# Minibinder variants against a DUF2158 domain-containing protein

The target is a DUF2158 domain-containing protein from Hymenobacter montanus.

Target sequence: MTMFAVGDTVKLKSGSPVMTVAEVEGDEVVCIWFDKSQQNKQRFPAATLIKNKPRTGSSTIVPIRPPSRHSY

Starting binder: MNSKEKKKAALLAARDRAKELMPDASPEIIEAVGRIIEKDPDRAVEGLKRLIAKAPTRKDKENLIGMNALIAQVLEELDD

Predicted structure:
């Protein structure tokens, strides 16, 4: 289970706009996001969320391009 | 204008919008948010997390969380 802290950015695993963690209560996480000028707040099970930007900051996304086929 | 300056300007506009949505936010937290954006717009969310942890009142904490949410959404839009 991913650990969340207040201020973390998250998305639903199913897809959503980015949200910000406002509170962590056990296995539920309160998230805030804005729809234009309207603030929205909702609780989600932690299991439905994924961090928007991993803490490591590394490019763990699979490299999209292998090394070029052309020789040097 | 380069992409970093464009990002900074968009985040400062987001801060200004947040100020309108949260009129009771103290001038000190508004200035601190602005300094974080100007110093390193790519890490503004991380900087705001530290401000949230240090917030002196629950209301300041709530306002900073809302500002962080707006800033995070703008950053996500710019990264797309």
């Amino acid at each position: 289970m991913t650990m969340f802290a207040v201020g973390d950015t998250v998305k639903l695993k199913s897809g959503s706009p980015v949200m910000t963690v406002a509170e962590v209560e056990g296995d539920e996480v309160v998230c805030i996001w804005f729809d234009k000028s309207q603030q929205n707040k909702q609780r989600f099970p932690a299991a439905t969320l994924i961090k928007n930007k991993p803490r490591t900051g590394s490019s763990t996304i699979v490299p999209i391009r292998p090394p070029s086929r052309h020789s040097y | 204008m380069n992409s970093k300056e464009k990002k900074k300007a968009a985040l400062l506009a987001a801060r200004d919008r947040a100020k309108e949505l949260m009129p009771d936010a103290s001038p000190e937290i508004i200035e601190a948010v602005g300094r974080i954006i100007e110093k390193d717009p790519d890490r503004a969310v991380e900087g705001l997390k530290r401000l949230i942890a240090k917030a002196p009142t629950r209301k300041d904490k709530e306002n900073l969380i809302g500002m962080n949410a707006l800033i995070a959404q703008v950053l996500e839009e710019l990264d797309d």

All structures here were predicted, and every binding outcome was computed from their interfaces rather than measured.

## G66->K

The first template was the starting binder, whose G66, in helix 4, only grazed target F34. Carrying G66->K, the binder was about unchanged in predicted binding, and the template stayed as it was.

The lysine reached target Q39, while binder L21 lost its contact with target F34. There was evidently room for a long side chain here, but no net gain from this one.

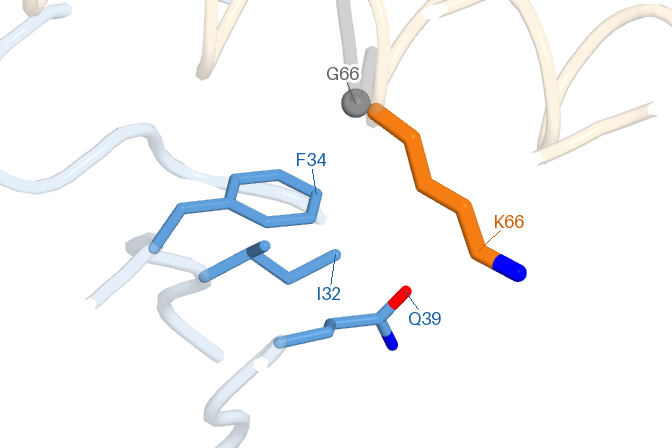
G66->K beside target I32, F34 and Q39, with the old side chain in gray, the new one in orange and target residues in blue. Throughout, dashed lines are the polar contacts of just the one model drawn; some don't hold up in repeat predictions, and the text doesn't count them.

## L70->Y

Binder L70, one turn further along helix 4, rested against target F34. L70->Y made the binder bind no differently in the prediction and was not kept.

The tyrosine lay against the same ring and found no additional partner. Leucine probably already supplied the hydrophobic contact available at this spot.

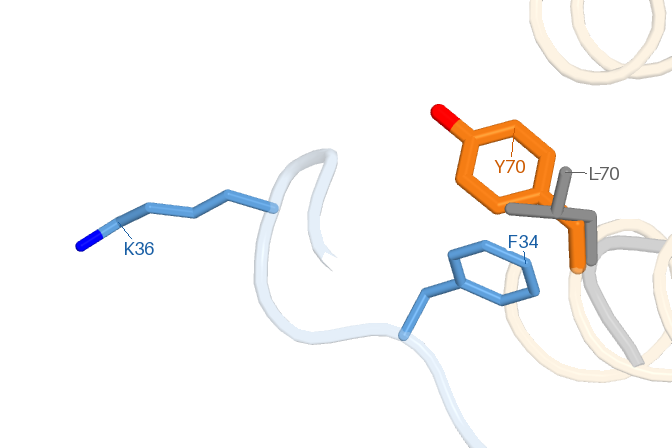
L70->Y with target F34 and K36.

## V45->A and L70->F

Binder V45, in helix 3, touched target T9, and L70 touched target F34. The double variant's predicted grip on the target was looser than before, so neither substitution was kept.

F70 still met F34, but A45 no longer reached T9. Binder N68 and A69 picked up target T20, while binder Q73 lost target V18 and binder E76 lost its hydrogen bond to target N52. Since tyrosine had been tolerated at 70, the shortened residue 45 was the likelier cause, though it was not tested alone.

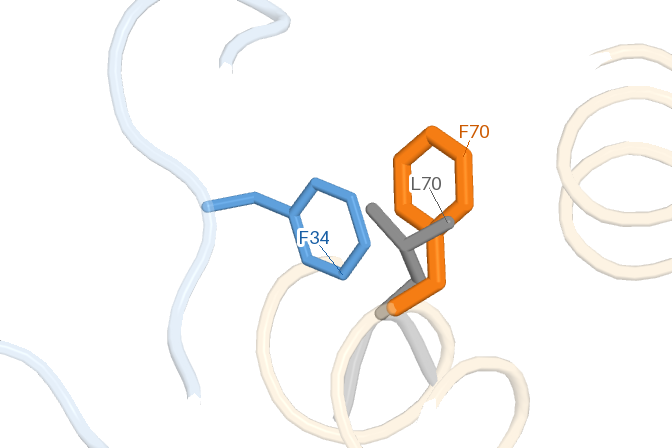
L70->F with target F34.

## Q73->W

Binder Q73, in helix 4, lay against target V18, W33 and F34 and hydrogen-bonded to the F34 backbone. Relative to the template, Q73->W weakened the predicted association and was dropped.

The tryptophan kept only the V18 contact. Binder A72 also came to touch V18, but binder E76 and D79 lost their links to target N52 and K53, respectively. A flexible amide can both lie along hydrophobic groups and satisfy a backbone hydrogen bond, and the rigid indole apparently could not do both here.

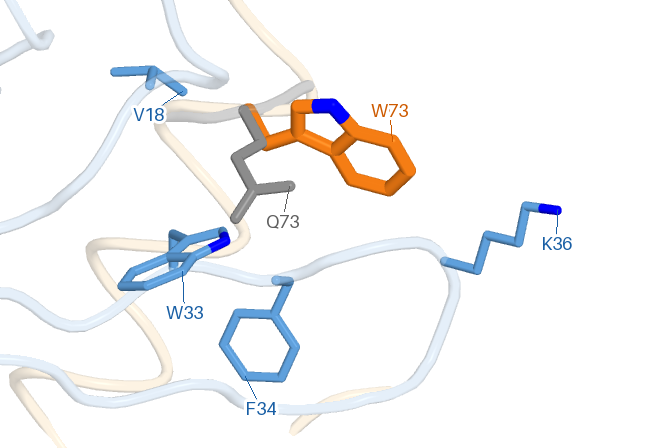
Q73->W among target V18, W33, F34 and K36.

## V45->A and A69->P

This variant changed binder V45, which touched target T9, and helix 4 residue A69, whose methyl group sat against target I32 and F34. Predicted binding worsened greatly, and the template was retained.

The binder could not be placed reliably on the target, so there were no new contacts to interpret. Proline lacks the backbone NH that a helix needs and may have distorted helix 4, although V45->A could also have contributed.

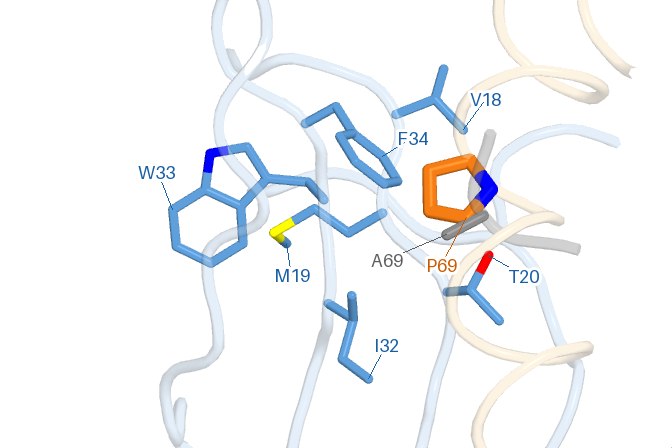
A69->P with target V18, M19, T20, I32, W33 and F34.

## D79->S

Binder D79, at the end of helix 4, formed a salt bridge with target K53. The modelled interaction was essentially unaffected by D79->S, which was not carried forward.

The serine made no lasting target contact. Salt bridges at the rim of an interface compete with water and often contribute little, which may explain why this one was dispensable.

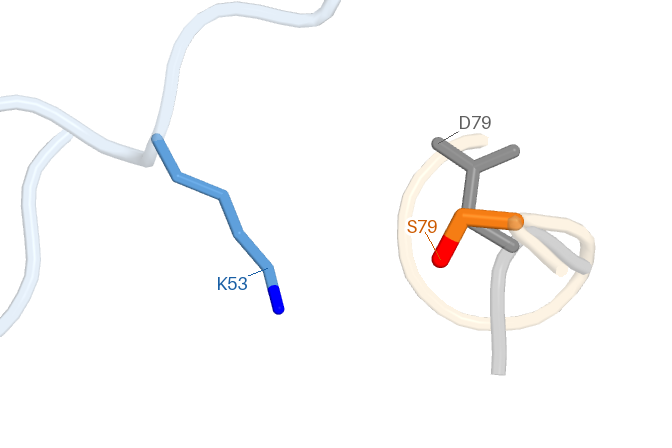
D79->S with target K53.

## A69->E and L75->Y

In helix 4, binder A69 sat against target I32 and F34, while L75 only brushed target K53. Carrying A69->E and L75->Y, the binder was severely impaired in predicted binding, and both were discarded.

No dependable binding arrangement emerged. Glutamate at 69 would push a larger, charged group against hydrophobic side chains, making it the more plausible cause, but the pair did not separate its effect from that of the tyrosine.

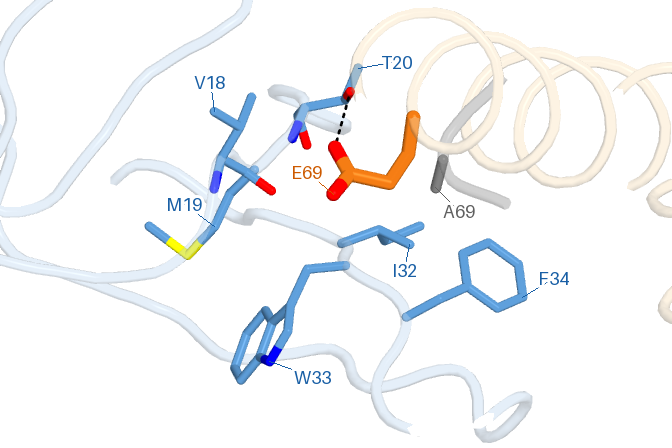
A69->E with target V18, M19, T20, I32, W33 and F34.

## G66->M and E76->D

Binder G66 grazed target F34. Binder E76, late in helix 4, formed a salt bridge with target K11, hydrogen-bonded to target N52 and touched target V18. Together, the substitutions were predicted to make the binder bind about as before, and the template stood.

M66 made only glancing contacts with target I32, F34 and Q39. The shorter D76 kept V18 but lost both polar links. Either those links mattered little while the negative charge remained, or the methionine offset their loss.

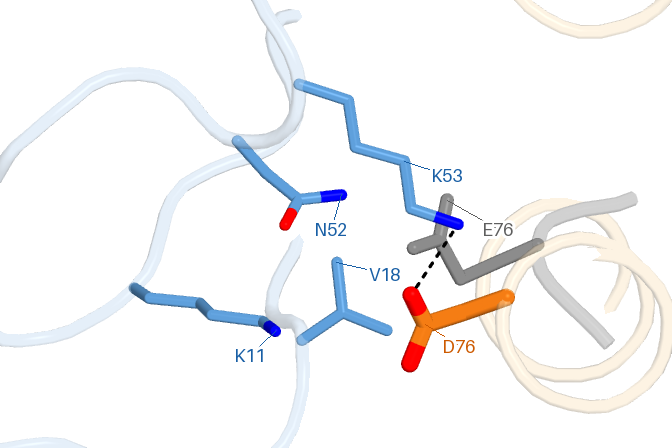
E76->D with target K11, V18, N52 and K53.

## A69->M

Here binder A69, the neighbor of target I32 and F34, was changed alone. The variant's predicted grip was far looser than the template's, and alanine was retained.

The prediction gave no trustworthy placement of the binder. Methionine is hydrophobic and suits helices, so size was the likely problem. Helix 4 seemed to approach the target too closely here to accommodate a long side chain, which would also fit the glutamate variant.

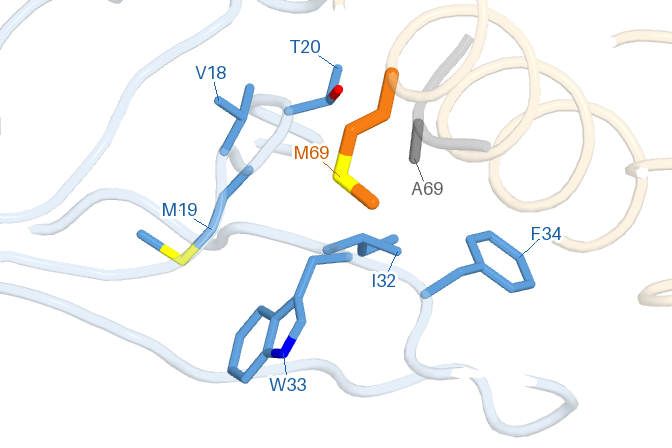
A69->M with target V18, M19, T20, I32, W33 and F34.

## N68->H and A69->S

In helix 4, binder N68 hydrogen-bonded to the backbone of target G7, next to A69 and its contacts with target I32 and F34. Relative to the template, the pair weakened the computed association and was not kept.

Those contacts gave way to target T20, which H68 touched and hydrogen-bonded, and which the S69 backbone also bonded. Binder I65 traded target V6 for T20, and binder M22 reached target F34. The new polar links may not have repaid the lost hydrophobic contacts at 69, but neither substitution could be blamed individually.

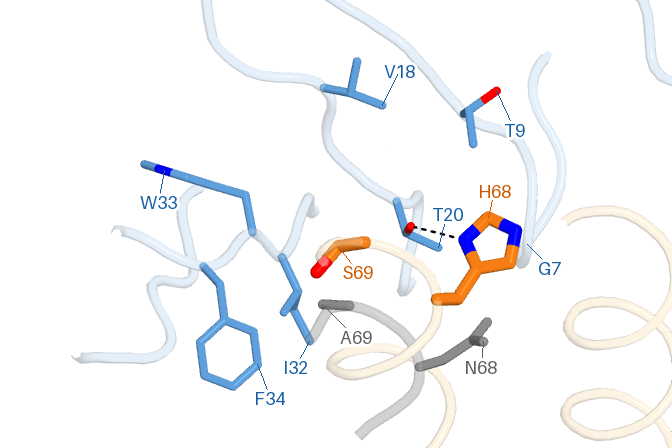
N68->H and A69->S with target G7, T9, V18, T20, I32, W33 and F34.

## E76->R

Binder E76 had target K11, N52 and V18 as its partners. With E76->R, predicted binding worsened, so glutamate stayed.

The arginine kept only V18. Binder Q73 lost its own V18 contact, and binder D79 lost its salt bridge to target K53. The aspartate variant had lost the same polar links at 76 without a net penalty, so the likelier cause was a bulky positive group close to target K11 and K53.

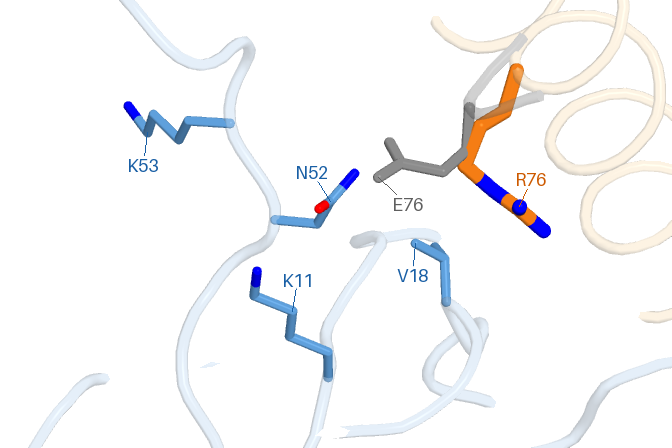
E76->R with target K11, V18, N52 and K53.

## V45->T and G66->N

Binder V45 touched target T9, and binder G66 had only a marginal contact with target F34. The predicted interaction benefited from this pair, and the variant became the template.

T45, similar in shape to valine, preserved the T9 contact. N66 settled against F34 and hydrogen-bonded to target Q39, a suitable role for a short amide between an aromatic and a polar residue. Binder N68 and the A69 backbone also gained hydrogen bonds to target T20, although T20 contacts had appeared in poorer variants too. N66 offered the clearest explanation, but its share was not isolated.

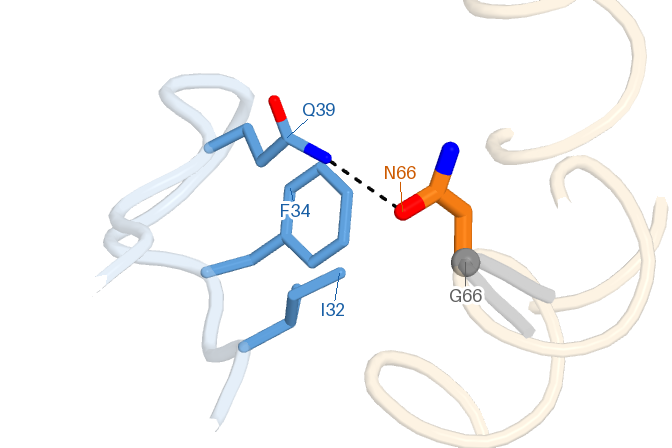
G66->N with target I32, F34 and Q39.

## M67->D

Binder M67, in helix 4, had no persistent contact with the target. Carrying M67->D, the binder was greatly impaired in predicted binding relative to the new template, and the substitution was dropped.

The binder shifted on the target, and D67 formed a salt bridge with target R65. Binder E20 and P23 met target S37, and binder M22 met target F34. Meanwhile, binder L21 lost target S37, T45 lost target T9, and N68 lost its hydrogen bond to target T20. The methionine may have supported the binder's own fold, or the new charge may have favored a poorer placement.

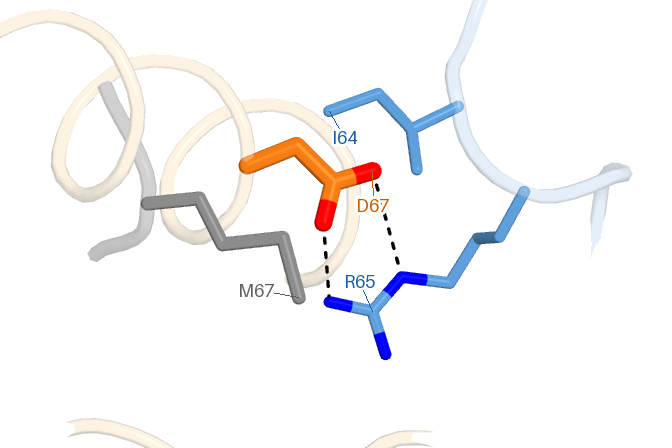
M67->D with target I64 and R65, the old binder laid onto the new pose.

## N68->T and D80->H

In the template, binder N68 hydrogen-bonded to the target G7 backbone and to target T20, which it also lay against. D80, the binder's C-terminal residue, had no stable target partner. These substitutions made the binder bind better in the prediction, and both entered the template.

T68 still touched T20 but made neither hydrogen bond, and H80 found no partner. The bond from the binder A69 backbone to T20 also disappeared, as did the contact of binder L21 with target F34. The contacts did not explain the gain, and neither substitution was tested separately.

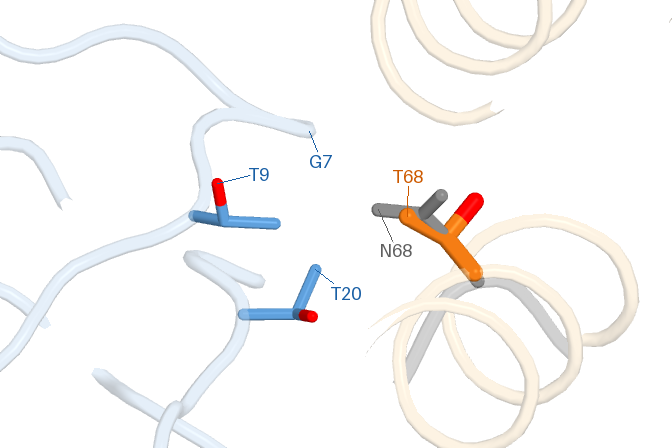
N68->T with target G7, T9 and T20.

## E46->T and N66->Y

Binder E46, in helix 3, made no consistent target contact, while N66 touched target F34 and hydrogen-bonded to target Q39. The variant's modelled grip was looser than before, leaving the template unchanged.

T46 likewise stayed clear of the target. Y66 kept the hydrogen bond and lay against target I32, F34 and Q39, but binder I65 lost its contact with I32. The ring may have displaced its neighbor instead of adding useful contact, though an effect of threonine on helix 3 could not be excluded.

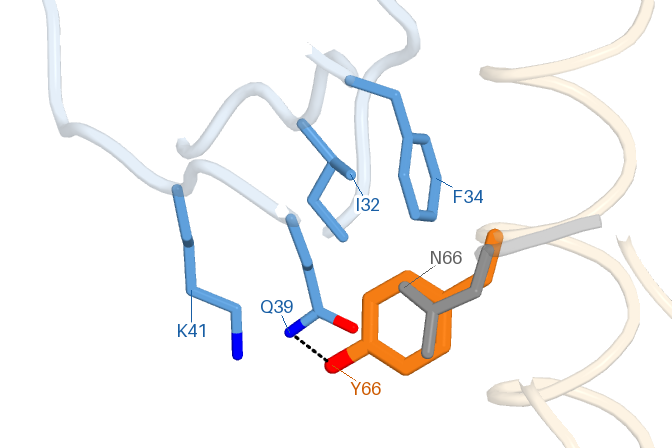
N66->Y with target I32, F34, Q39 and K41.

## E31->D

Binder E31 lay in helix 2, away from the target. E31->D did not appreciably alter the predicted association and was not kept.

The aspartate also made no contact, and a neutral result was consistent with preserving the charge outside the interface.

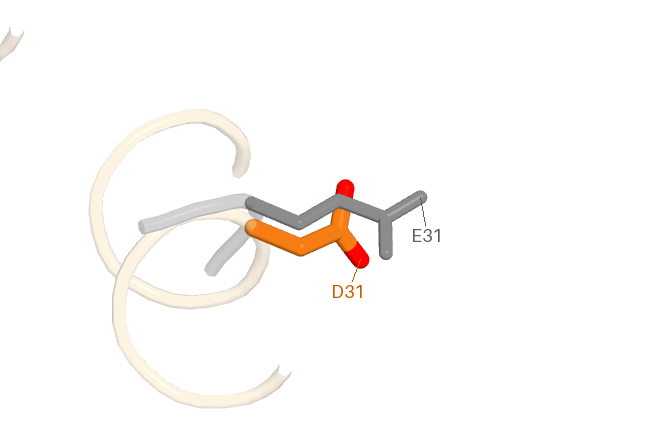
E31->D, with no target residue close enough to be drawn.

## M1->S

M1, at the binder's N-terminus, had no lasting target contact. With M1->S, predicted binding improved, and this variant became the template.

The serine did not engage the target either, so the contacts offered no explanation.

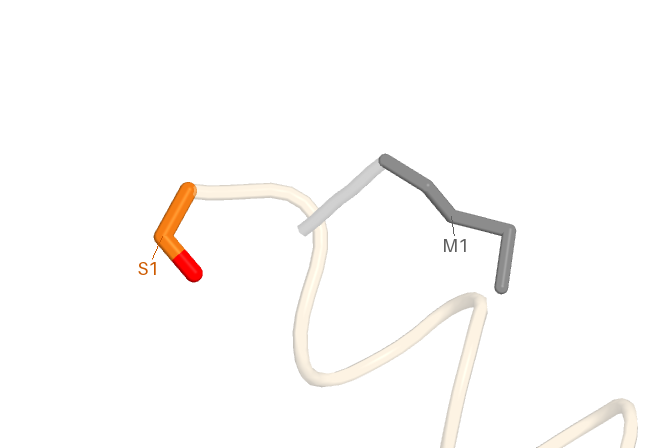
M1->S with the old binder laid onto the new pose and no target residue close enough to be drawn.

## The resulting design

The best design carried M1->S, V45->T, G66->N, N68->T and D80->H. It was predicted to bind far better than the starting binder, and its interface was modelled with confidence.

Final binder: SNSKEKKKAALLAARDRAKELMPDASPEIIEAVGRIIEKDPDRATEGLKRLIAKAPTRKDKENLINMTALIAQVLEELDH

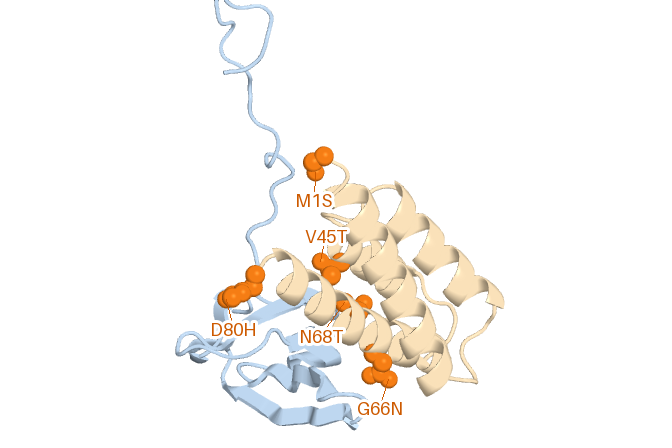
The final complex, with the target in pale blue, the binder in pale orange and side chains that differ from the start as orange spheres.

## What the predictions favored for this target

The predictions favored helix 4 lying closely along the target's strands, over V18, T20, I32 and F34. Binder position 69 called for a small nonpolar residue: every variant that replaced alanine fared worse, and methionine alone caused a large predicted loss. Around it, binder I65 covered target V6, A22 and I32, T68 met target T20, and A72 met target V18. Position 70 accepted leucine or tyrosine against target F34.

Amides suited the borders of this hydrophobic patch. Binder Q73 bonded to the target F34 backbone and outperformed tryptophan. Binder N66 bonded to target Q39, whereas variants with lysine, methionine or tyrosine there brought no predicted gain. Near target K11, the predictions favored an acidic residue at binder 76 over arginine, while the salt bridge from binder 79 was optional.

Outside helix 4, valine or threonine at binder 45 maintained contact with target T9, binder K49 paired with target D8, and binder L21 touched target S37, though the last two positions were never varied. The main things to avoid were bulk at 69 and 73, positive charge at 76, aspartate at 67 and, less certainly, proline at 69 or a shortened side chain at 45.